Designing a minibinder against bacterial 6,7-dimethyl-8-ribityllumazine synthase

Target sequence: MPTTIRGEIQGAGLRIGIVAARFNEVVTDRLLQGALKALAEVGVREEDIEVVRVPGAFEVPFAADLLAGRGRFDAIVCLGAIVRGETQHHEFIARAVFSALQQIQLTRHIPVALGILTTDNLEQALQRSRDDTGNKGYEAARVAIECAQLHRQLG

Starting binder, 68 residues: MSWEAIKGLNRKGDPEEVAERLAEIVKENFPDADVYAGKQNSEYGSPKYYVALETKDGVEVLEIPPEN

Computed backbone of the complex, before any changes:
Amino acid sequence: MPTTIRGEIQGAGLRIGIVAARFNEVVTDRLLQGALKALAEVGVREEDIEVVRVPGAFEVPFAADLLAGRGRFDAIVCLGAIVRGETQHHEFIARAVFSALQQIQLTRHIPVALGILTTDNLEQALQRSRDDTGNKGYEAARVAIECAQLHRQLG
Amino acid sequence: MSWEAIKGLNRKGDPEEVAERLAEIVKENFPDADVYAGKQNSEYGSPKYYVALETKDGVEVLEIPPEN
């Protein structure tokens, strides 16, 4: 069997930064609660979590880069909701945001977990932010923890 | 009143007030569901108001048109 290296989903001792957009506030507040629930479940202490709120998804990469550049975090969780409208502007925003977040992860060498919903309508965004394990913020927080632990092993 | 009948109700007026009124009607007709009026902010425009009906089967949304 080849050697397999995986990050445990165990958060004790990790410091986590969260950037949460306010745009679509019912959805984004629920994503934040889901992320916080996941972090608590895996042992991240409240005092080791810092939450930064920004107006919308477009501002998320700016704040994530600031947090990553401080060198205090083991991972960054990014939360937001981009819901498709009649125009195509939301598609451009999503592409810019995702590209910027990937670049931050690669240049700062810190996991940046993507909990930004991109949905065709509000119903889908509300469904993916319900209080269950399908909550995108919940999922993103768990990805952040796994990647932070992986980073410690490989870094 | 069924969800289809509620969707046919008049939605003109102040969209925040309309959303609250329709949410009350939905609550009366779906007492076991999680029902609320909400606001979906726009990056560059006025917010859109809605009523959400959340049940074990999923989420339904009734959007309120902007004021004329």

All structures and effects here are computed by comparing predicted complexes, and none is measured.

Step 1. Provided the change from Y to E at position 50 is present, the binder's hold on the target is predicted to loosen sharply. Y50, on the binder's second strand, rests against the target's L122. With glutamate there, the complex can't be modelled reliably, so there are no new contacts to inspect. A reasonable inference is that this leucine needs a broad, mostly nonpolar partner, which a carboxylate can't provide. Y50 stays.

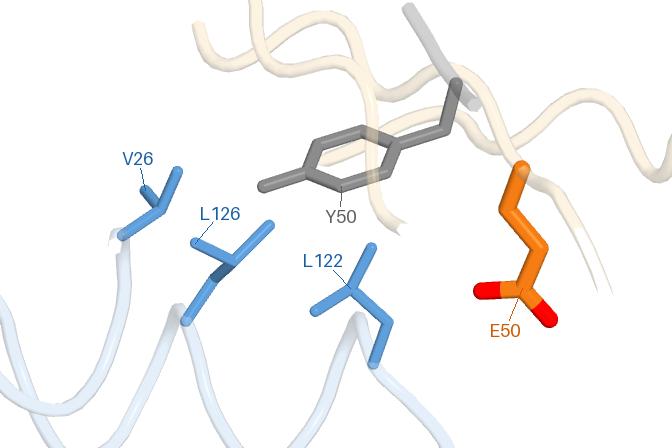
Y to E at binder position 50, with the old side chain in gray, the new one in orange and the target's V26, L122 and L126 in blue. Only one of the repeated predictions is pictured each time, with dashes for its possible hydrogen bonds; the text follows the consensus of the predictions, so the two can differ.

Step 2. E to Y at position 43 and G to E at position 45: likely a better binder than the best design so far. Both positions lie in the loop between the binder's first and second strands. E43 only grazes the target's F23, whereas Y43 settles among F23, G56, F58, E59 and I93, hydrogen bonding to the target's E59 and to the backbone of A57 and F58. Tyrosine seems well suited to such a pocket, with a ring for the greasy walls and a hydroxyl for the polar groups.

Binder G45 has no lasting contact, while E45 lies against the target's G85 and E86 and hydrogen bonds to the E86 backbone, at the price of bringing like charges together. Elsewhere, binder Y36 picks up the target's L126, and binder N41 gains hydrogen bonds with N24. The changes arrive together, so neither gets sole credit, and both carry forward.

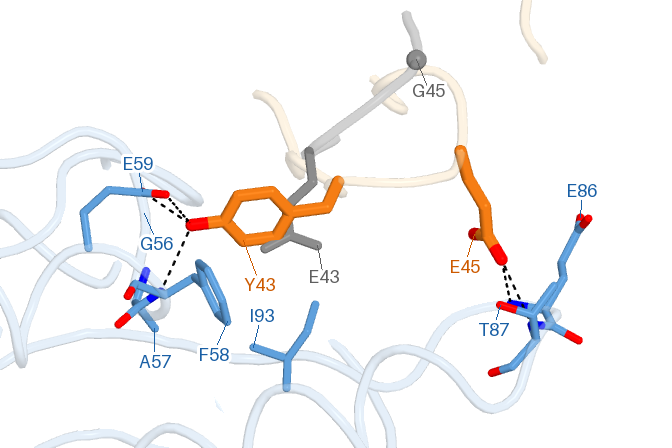
E to Y at position 43 and G to E at position 45, with target residues including A57, F58, E59, E86 and I93.

Step 3. Looking at Y to D at position 50 with V to A at position 59, the predicted binding verdict is strongly unfavorable. Binder Y50 normally covers the target's L122, and V59, on the third strand, sits against L126 and Q127 of the same target helix. No dependable binding arrangement emerges for the variant. Both changes strip away nonpolar surface, and step 1 suggests that an acid at position 50 could be enough to explain the result, so the alanine can't be judged separately. Neither change is kept.

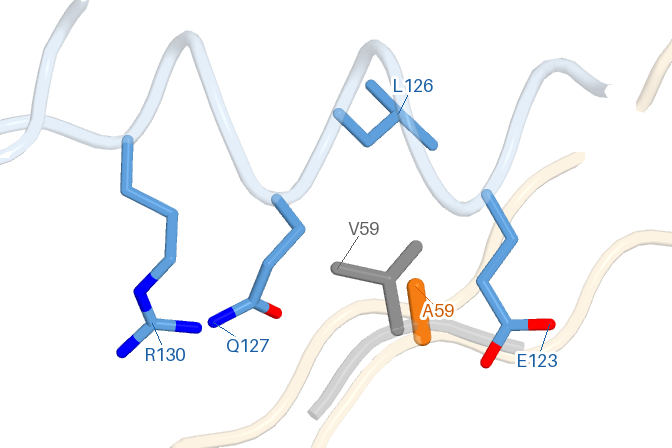
V to A at position 59, beside the target's E123, L126, Q127 and R130.

Step 4. Provided V to I at position 59 is present, the binder's hold is expected to tighten. Isoleucine keeps the valine's contacts with the target's L126 and Q127 and also reaches R130. Binder E54 now leans against R130 too, and binder E45 no longer sits close to the like charge of the target's E86. Since this is a lone change, the gain belongs to it. Isoleucine keeps valine's strand-friendly branching and adds one carbon, probably enough to meet the nonpolar stretch of the arginine side chain. I59 carries forward.

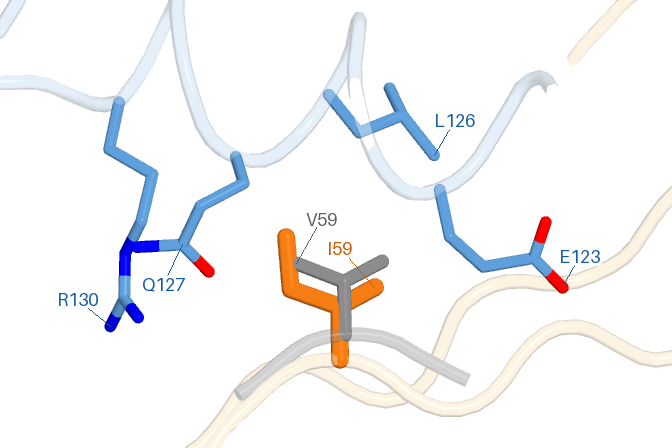
V to I at position 59, with the target's E123, L126, Q127 and R130.

Step 5. E to K at position 16, N to E at position 41 and S to I at position 42: likely an improvement in binding over the best design so far. Position 16, in the binder's second helix, makes no persistent target contact either way. In the loop, E41 does what N41 does, resting on the target's F23 and forming backbone-mediated hydrogen bonds with N24. The visible difference is at position 42, where serine just brushes F23 but isoleucine meets the target's V83.

That hydrophobic pairing is a plausible source of the gain, though nothing isolates it. It comes with apparent costs: binder Y43 loses its packing with the target's G56 and F58 and its hydrogen bond to E59, and binder E45 is again near E86. All three changes carry forward.

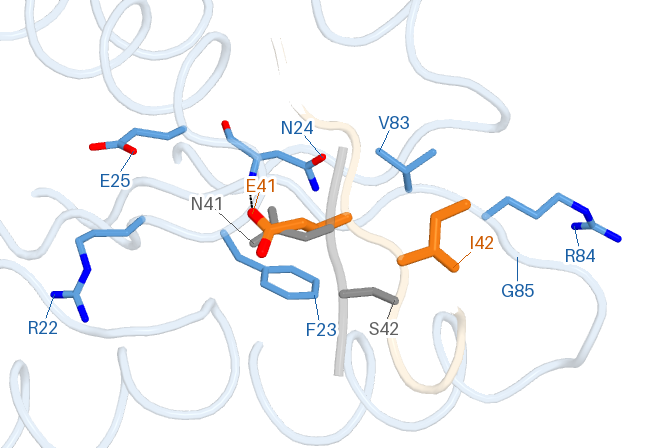
N to E at position 41 and S to I at position 42, with target residues including F23, N24 and V83.

Step 6. For A to G at position 52 with E to S at position 54, the predicted binding verdict is unfavorable. Both are on the binder's second strand. A52 has only a light touch on the target's L126, and glycine has no consistent contact. E54 forms salt bridges with the target's R30 and R130, while the short, neutral serine hardly reaches R130. Binder D34 takes up a salt bridge with R30, but Y36 trades its hydrogen bond to R30 for simple packing, and I42 leaves the target's V83. Losing the acid between the arginines is the likely problem, although glycine may also unsettle the strand. Both changes are dropped.

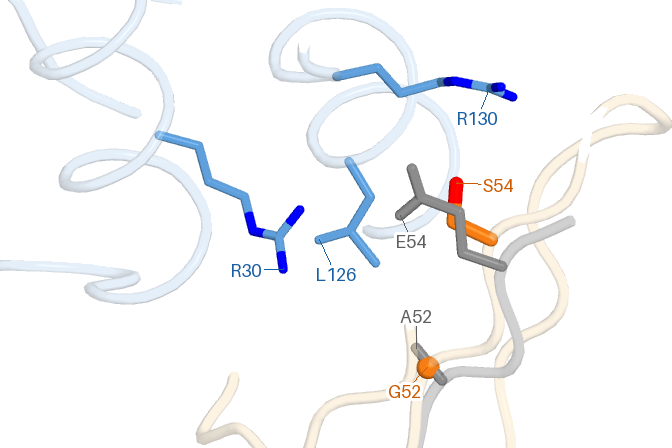
A to G at position 52 and E to S at position 54, with the target's R30, L126 and R130.

Step 7. With G to K at position 58, the binder's hold is predicted to stay about the same. This third-strand position only skims the target's R130, whichever residue occupies it. The lysine presumably points into solvent, where its charge neither helps nor hurts. The best design so far keeps G58.

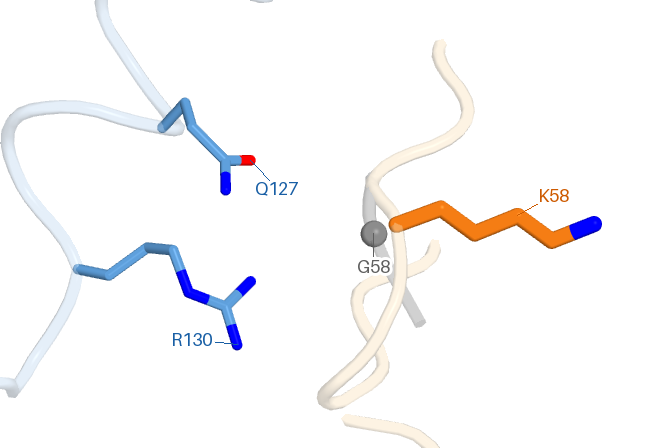
G to K at position 58, near the target's Q127 and R130.

Step 8. K to S at position 39 and I to M at position 59: likely a much poorer binder than the best design so far. On the binder's first strand, K39 by now has only a glancing contact with the target's N24, and serine is similarly marginal at N24 and E25. M59 keeps the target's L126 but shifts toward E123, giving up Q127 and R130. Binder Y43 regains the target's F58 and E59 yet loses its hydrogen bond to the A57 backbone, while binder Q40 and I42 lose L122 and V83 respectively. Flexible, unbranched methionine may fit less snugly than isoleucine, but the serine could share the blame. Neither is kept.

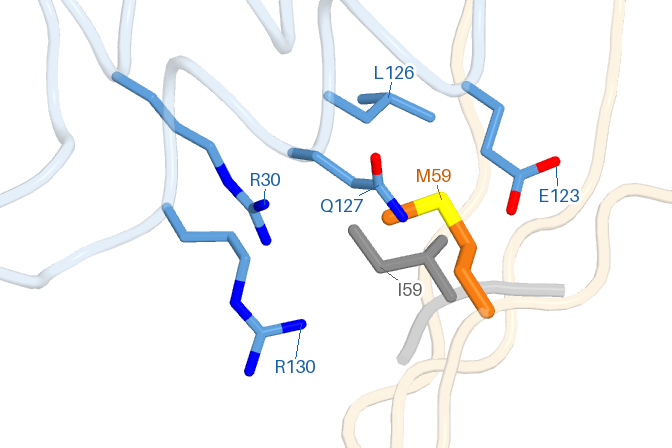
I to M at position 59, with the target's R30, E123, L126, Q127 and R130.

Step 9. Looking at Y to F at position 36, E to D at position 41 and I to E at position 42, the computed binding verdict is strongly unfavorable. On the first strand, F36 still covers the target's V26 and L126 but has no hydroxyl to hydrogen bond with R30. D41 retains the contacts of E41. E42 makes only faint contact with the target's F23, V83 and G85, in place of isoleucine's packing against V83. Binder Q40 also moves from L122 to V83, and E54 stops packing against R130. The missing hydroxyl and the charge beside a valine are both credible causes, and this step can't separate them. All three changes are discarded.

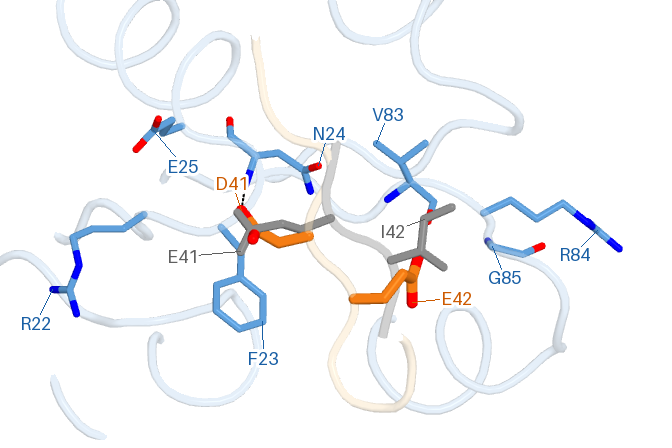
E to D at position 41 and I to E at position 42, with target residues including F23, N24, V83 and G85.

Step 10. Provided Q to R at position 40 and Y to R at position 43 are present, the predicted hold is roughly unchanged. R40, on the first strand, lies against the target's L122 as glutamine does. R43 keeps tyrosine's contacts with the target's F23 and I93, exchanging the hydrogen bonds to the A57 and F58 backbone for a salt bridge with the target's E59. Binder V61 gains L122 while I42 loses V83. The pocket apparently accepts another long side chain with a nonpolar stem and a polar tip. With no net gain, Q40 and Y43 remain.

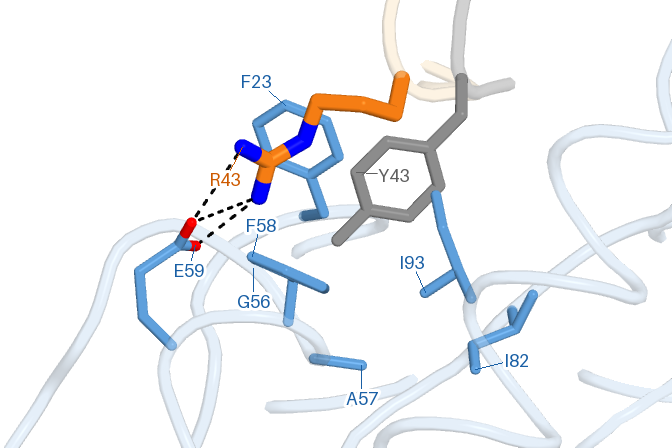
Y to R at position 43, with target residues including F23, A57, F58, E59 and I93.

Step 11. E to D at position 54 and I to K at position 59: likely a far weaker binder than the best design so far. The shorter D54 keeps the salt bridge to the target's R130 but loses the one to R30. As in step 6, binder D34 pairs with R30 and Y36 loses its hydrogen bond there. K59 still lies along the target's L126 and Q127, but puts a positive charge next to R130, where isoleucine offers nonpolar contact. Shorter reach and charge repulsion may both contribute, and neither change is kept.

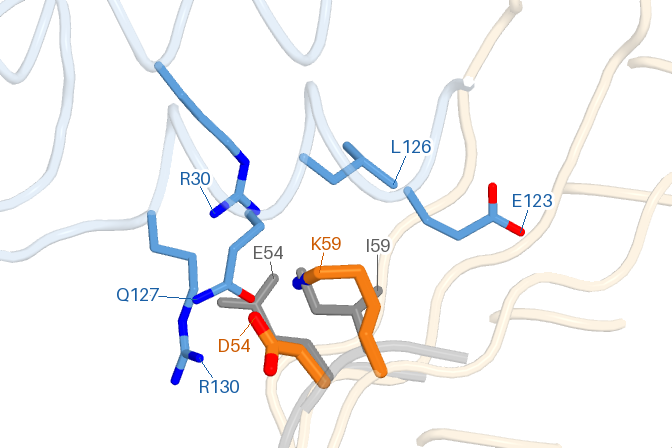
E to D at position 54 and I to K at position 59, with target residues including R30, L126, Q127 and R130.

Step 12. For Q to L at position 40, the predicted binding verdict is neutral. Leucine keeps glutamine's contact with the target's L122 and adds V83, and binder V61 also reaches L122. However, binder I42 loses V83, so the extra hydrophobic contact may amount to a handover between neighbors. The best design so far keeps Q40.

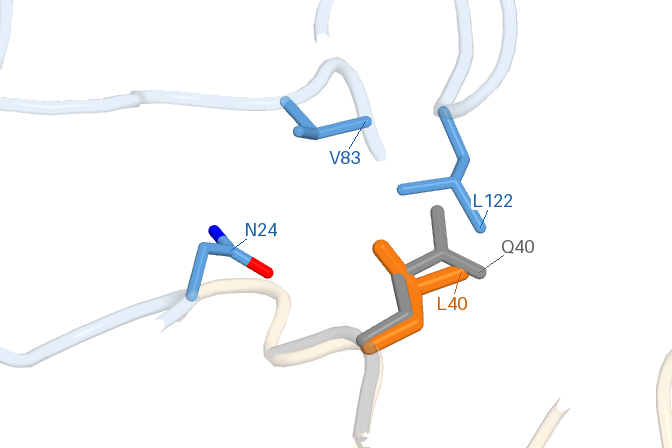
Q to L at position 40, with the target's N24, V83 and L122.

Step 13. With E to A at position 24, the binder's hold is expected to stay level. This position is in the binder's second helix, and neither residue engages the target in any sustained way, which fits the lack of an effect. The change isn't adopted.

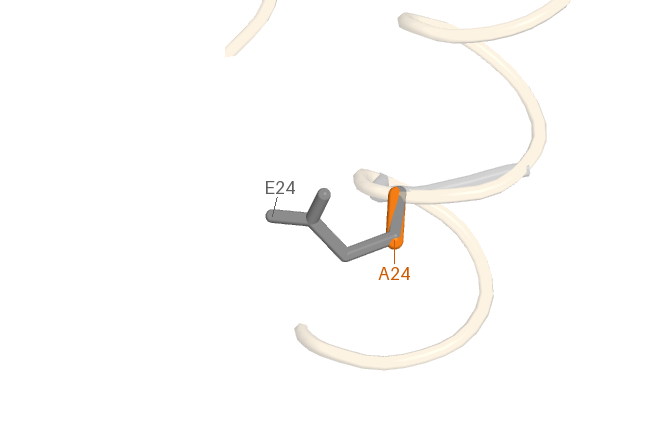
E to A at binder position 24, with no target residue close enough to be drawn.

Step 14. Q to N at position 40, T to D at position 55 and I to K at position 59: likely a much poorer binder than the best design so far. Beforehand, binder Q40 touches the target's L122, the backbone of T55 on the second strand hydrogen bonds to R130, and I59 lies against L126, Q127 and R130. The variant has no trustworthy modelled placement, so contacts can't tell us what fails. K59 is a suspect because it also appears in step 11, but it is never tested alone. None of these changes survives.

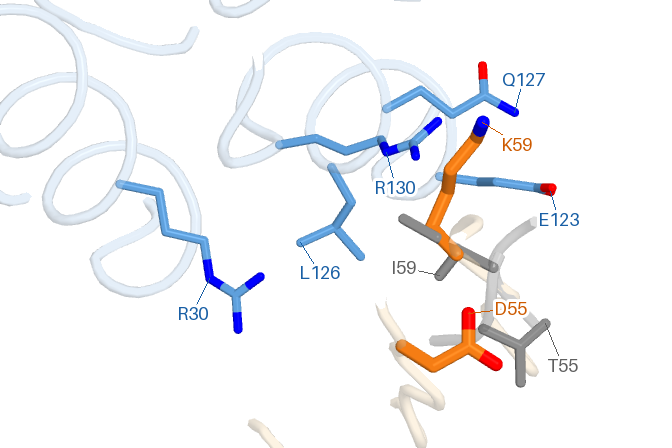
T to D at position 55 and I to K at position 59, with target residues including L126, Q127 and R130.

Step 15. Looking at Q to L at position 40 with Y to G at position 44, the predicted binding verdict is favorable. As in step 12, L40 spans the target's V83 and L122, and binder V61 gains L122, but this time I42 keeps V83. In the loop, Y44 rests against the target's H89, which glycine scarcely touches. Because L40 alone is neutral, the gain points to G44, by itself or in combination with the leucine. Losing a contact doesn't explain an improvement, but glycine may give the loop the freedom to seat its other side chains better. Both changes carry forward.

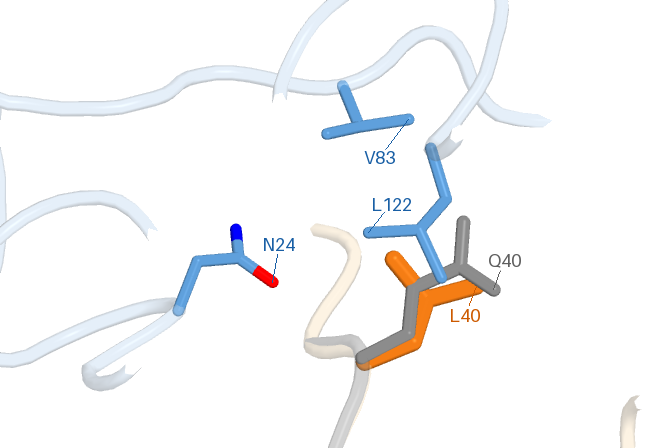
Q to L at position 40, shown with the target's N24, V83 and L122.

Step 16. Provided G to W at position 38, E to V at position 41 and I to E at position 42 are present, the binder's hold is predicted to loosen greatly. Binder G38, on the first strand, lightly touches the target's V26, E41 engages F23 and N24, and I42 covers V83. The variant doesn't yield a credible bound structure. Tryptophan may be too bulky at position 38, valine may disturb the loop, and E42 repeats a change from step 9, but all of these explanations are inferences. The changes are dropped.

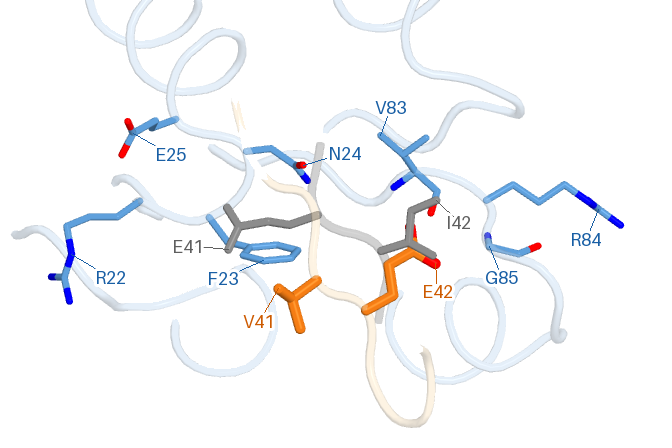
E to V at position 41 and I to E at position 42, with target residues including F23, N24 and V83.

The best design overall comes from step 15. It combines K16, L40, E41, I42, Y43, G44, E45 and I59, has a confidently modelled interface, and is predicted to bind far better than the starting design.

Final sequence: MSWEAIKGLNRKGDPKEVAERLAEIVKENFPDADVYAGKLEIYGESPKYYVALETKDGIEVLEIPPEN

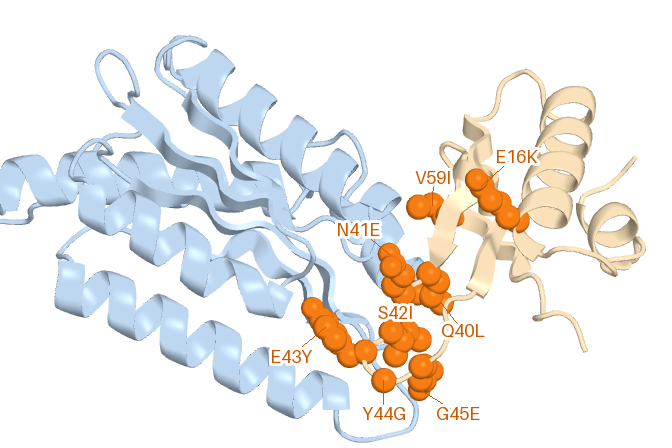
The final complex, with the target in pale blue, the binder in pale orange and the side chains that differ from the start as orange spheres.

So what does this target want? Along its helix from L122 to Q127, the predictions favor nonpolar cover from the binder's strands: Y50, L40 and V61 around L122, and isoleucine at position 59 against L126 and R130. At the target's R30 and R130, they favor a full-length glutamate at binder position 54, supported by the T55 backbone and by Y36, which hydrogen bonds to R30 while covering V26 and L126.

In the binder's loop, they favor a large side chain with a polar tip at position 43, tyrosine or perhaps arginine, for the pocket by the target's F23 and I93. Around it, the best predicted arrangement has E41 hydrogen bonding with the target's N24, a hydrophobic residue at position 42 against V83, glycine at position 44, and E45 reaching the E86 backbone.

The clearest thing to avoid is an acid at binder position 50. The predictions also disfavor designs with an acid at position 42, a shorter side chain at position 54, phenylalanine at position 36, or lysine or methionine at position 59, though each of those is seen only alongside other changes.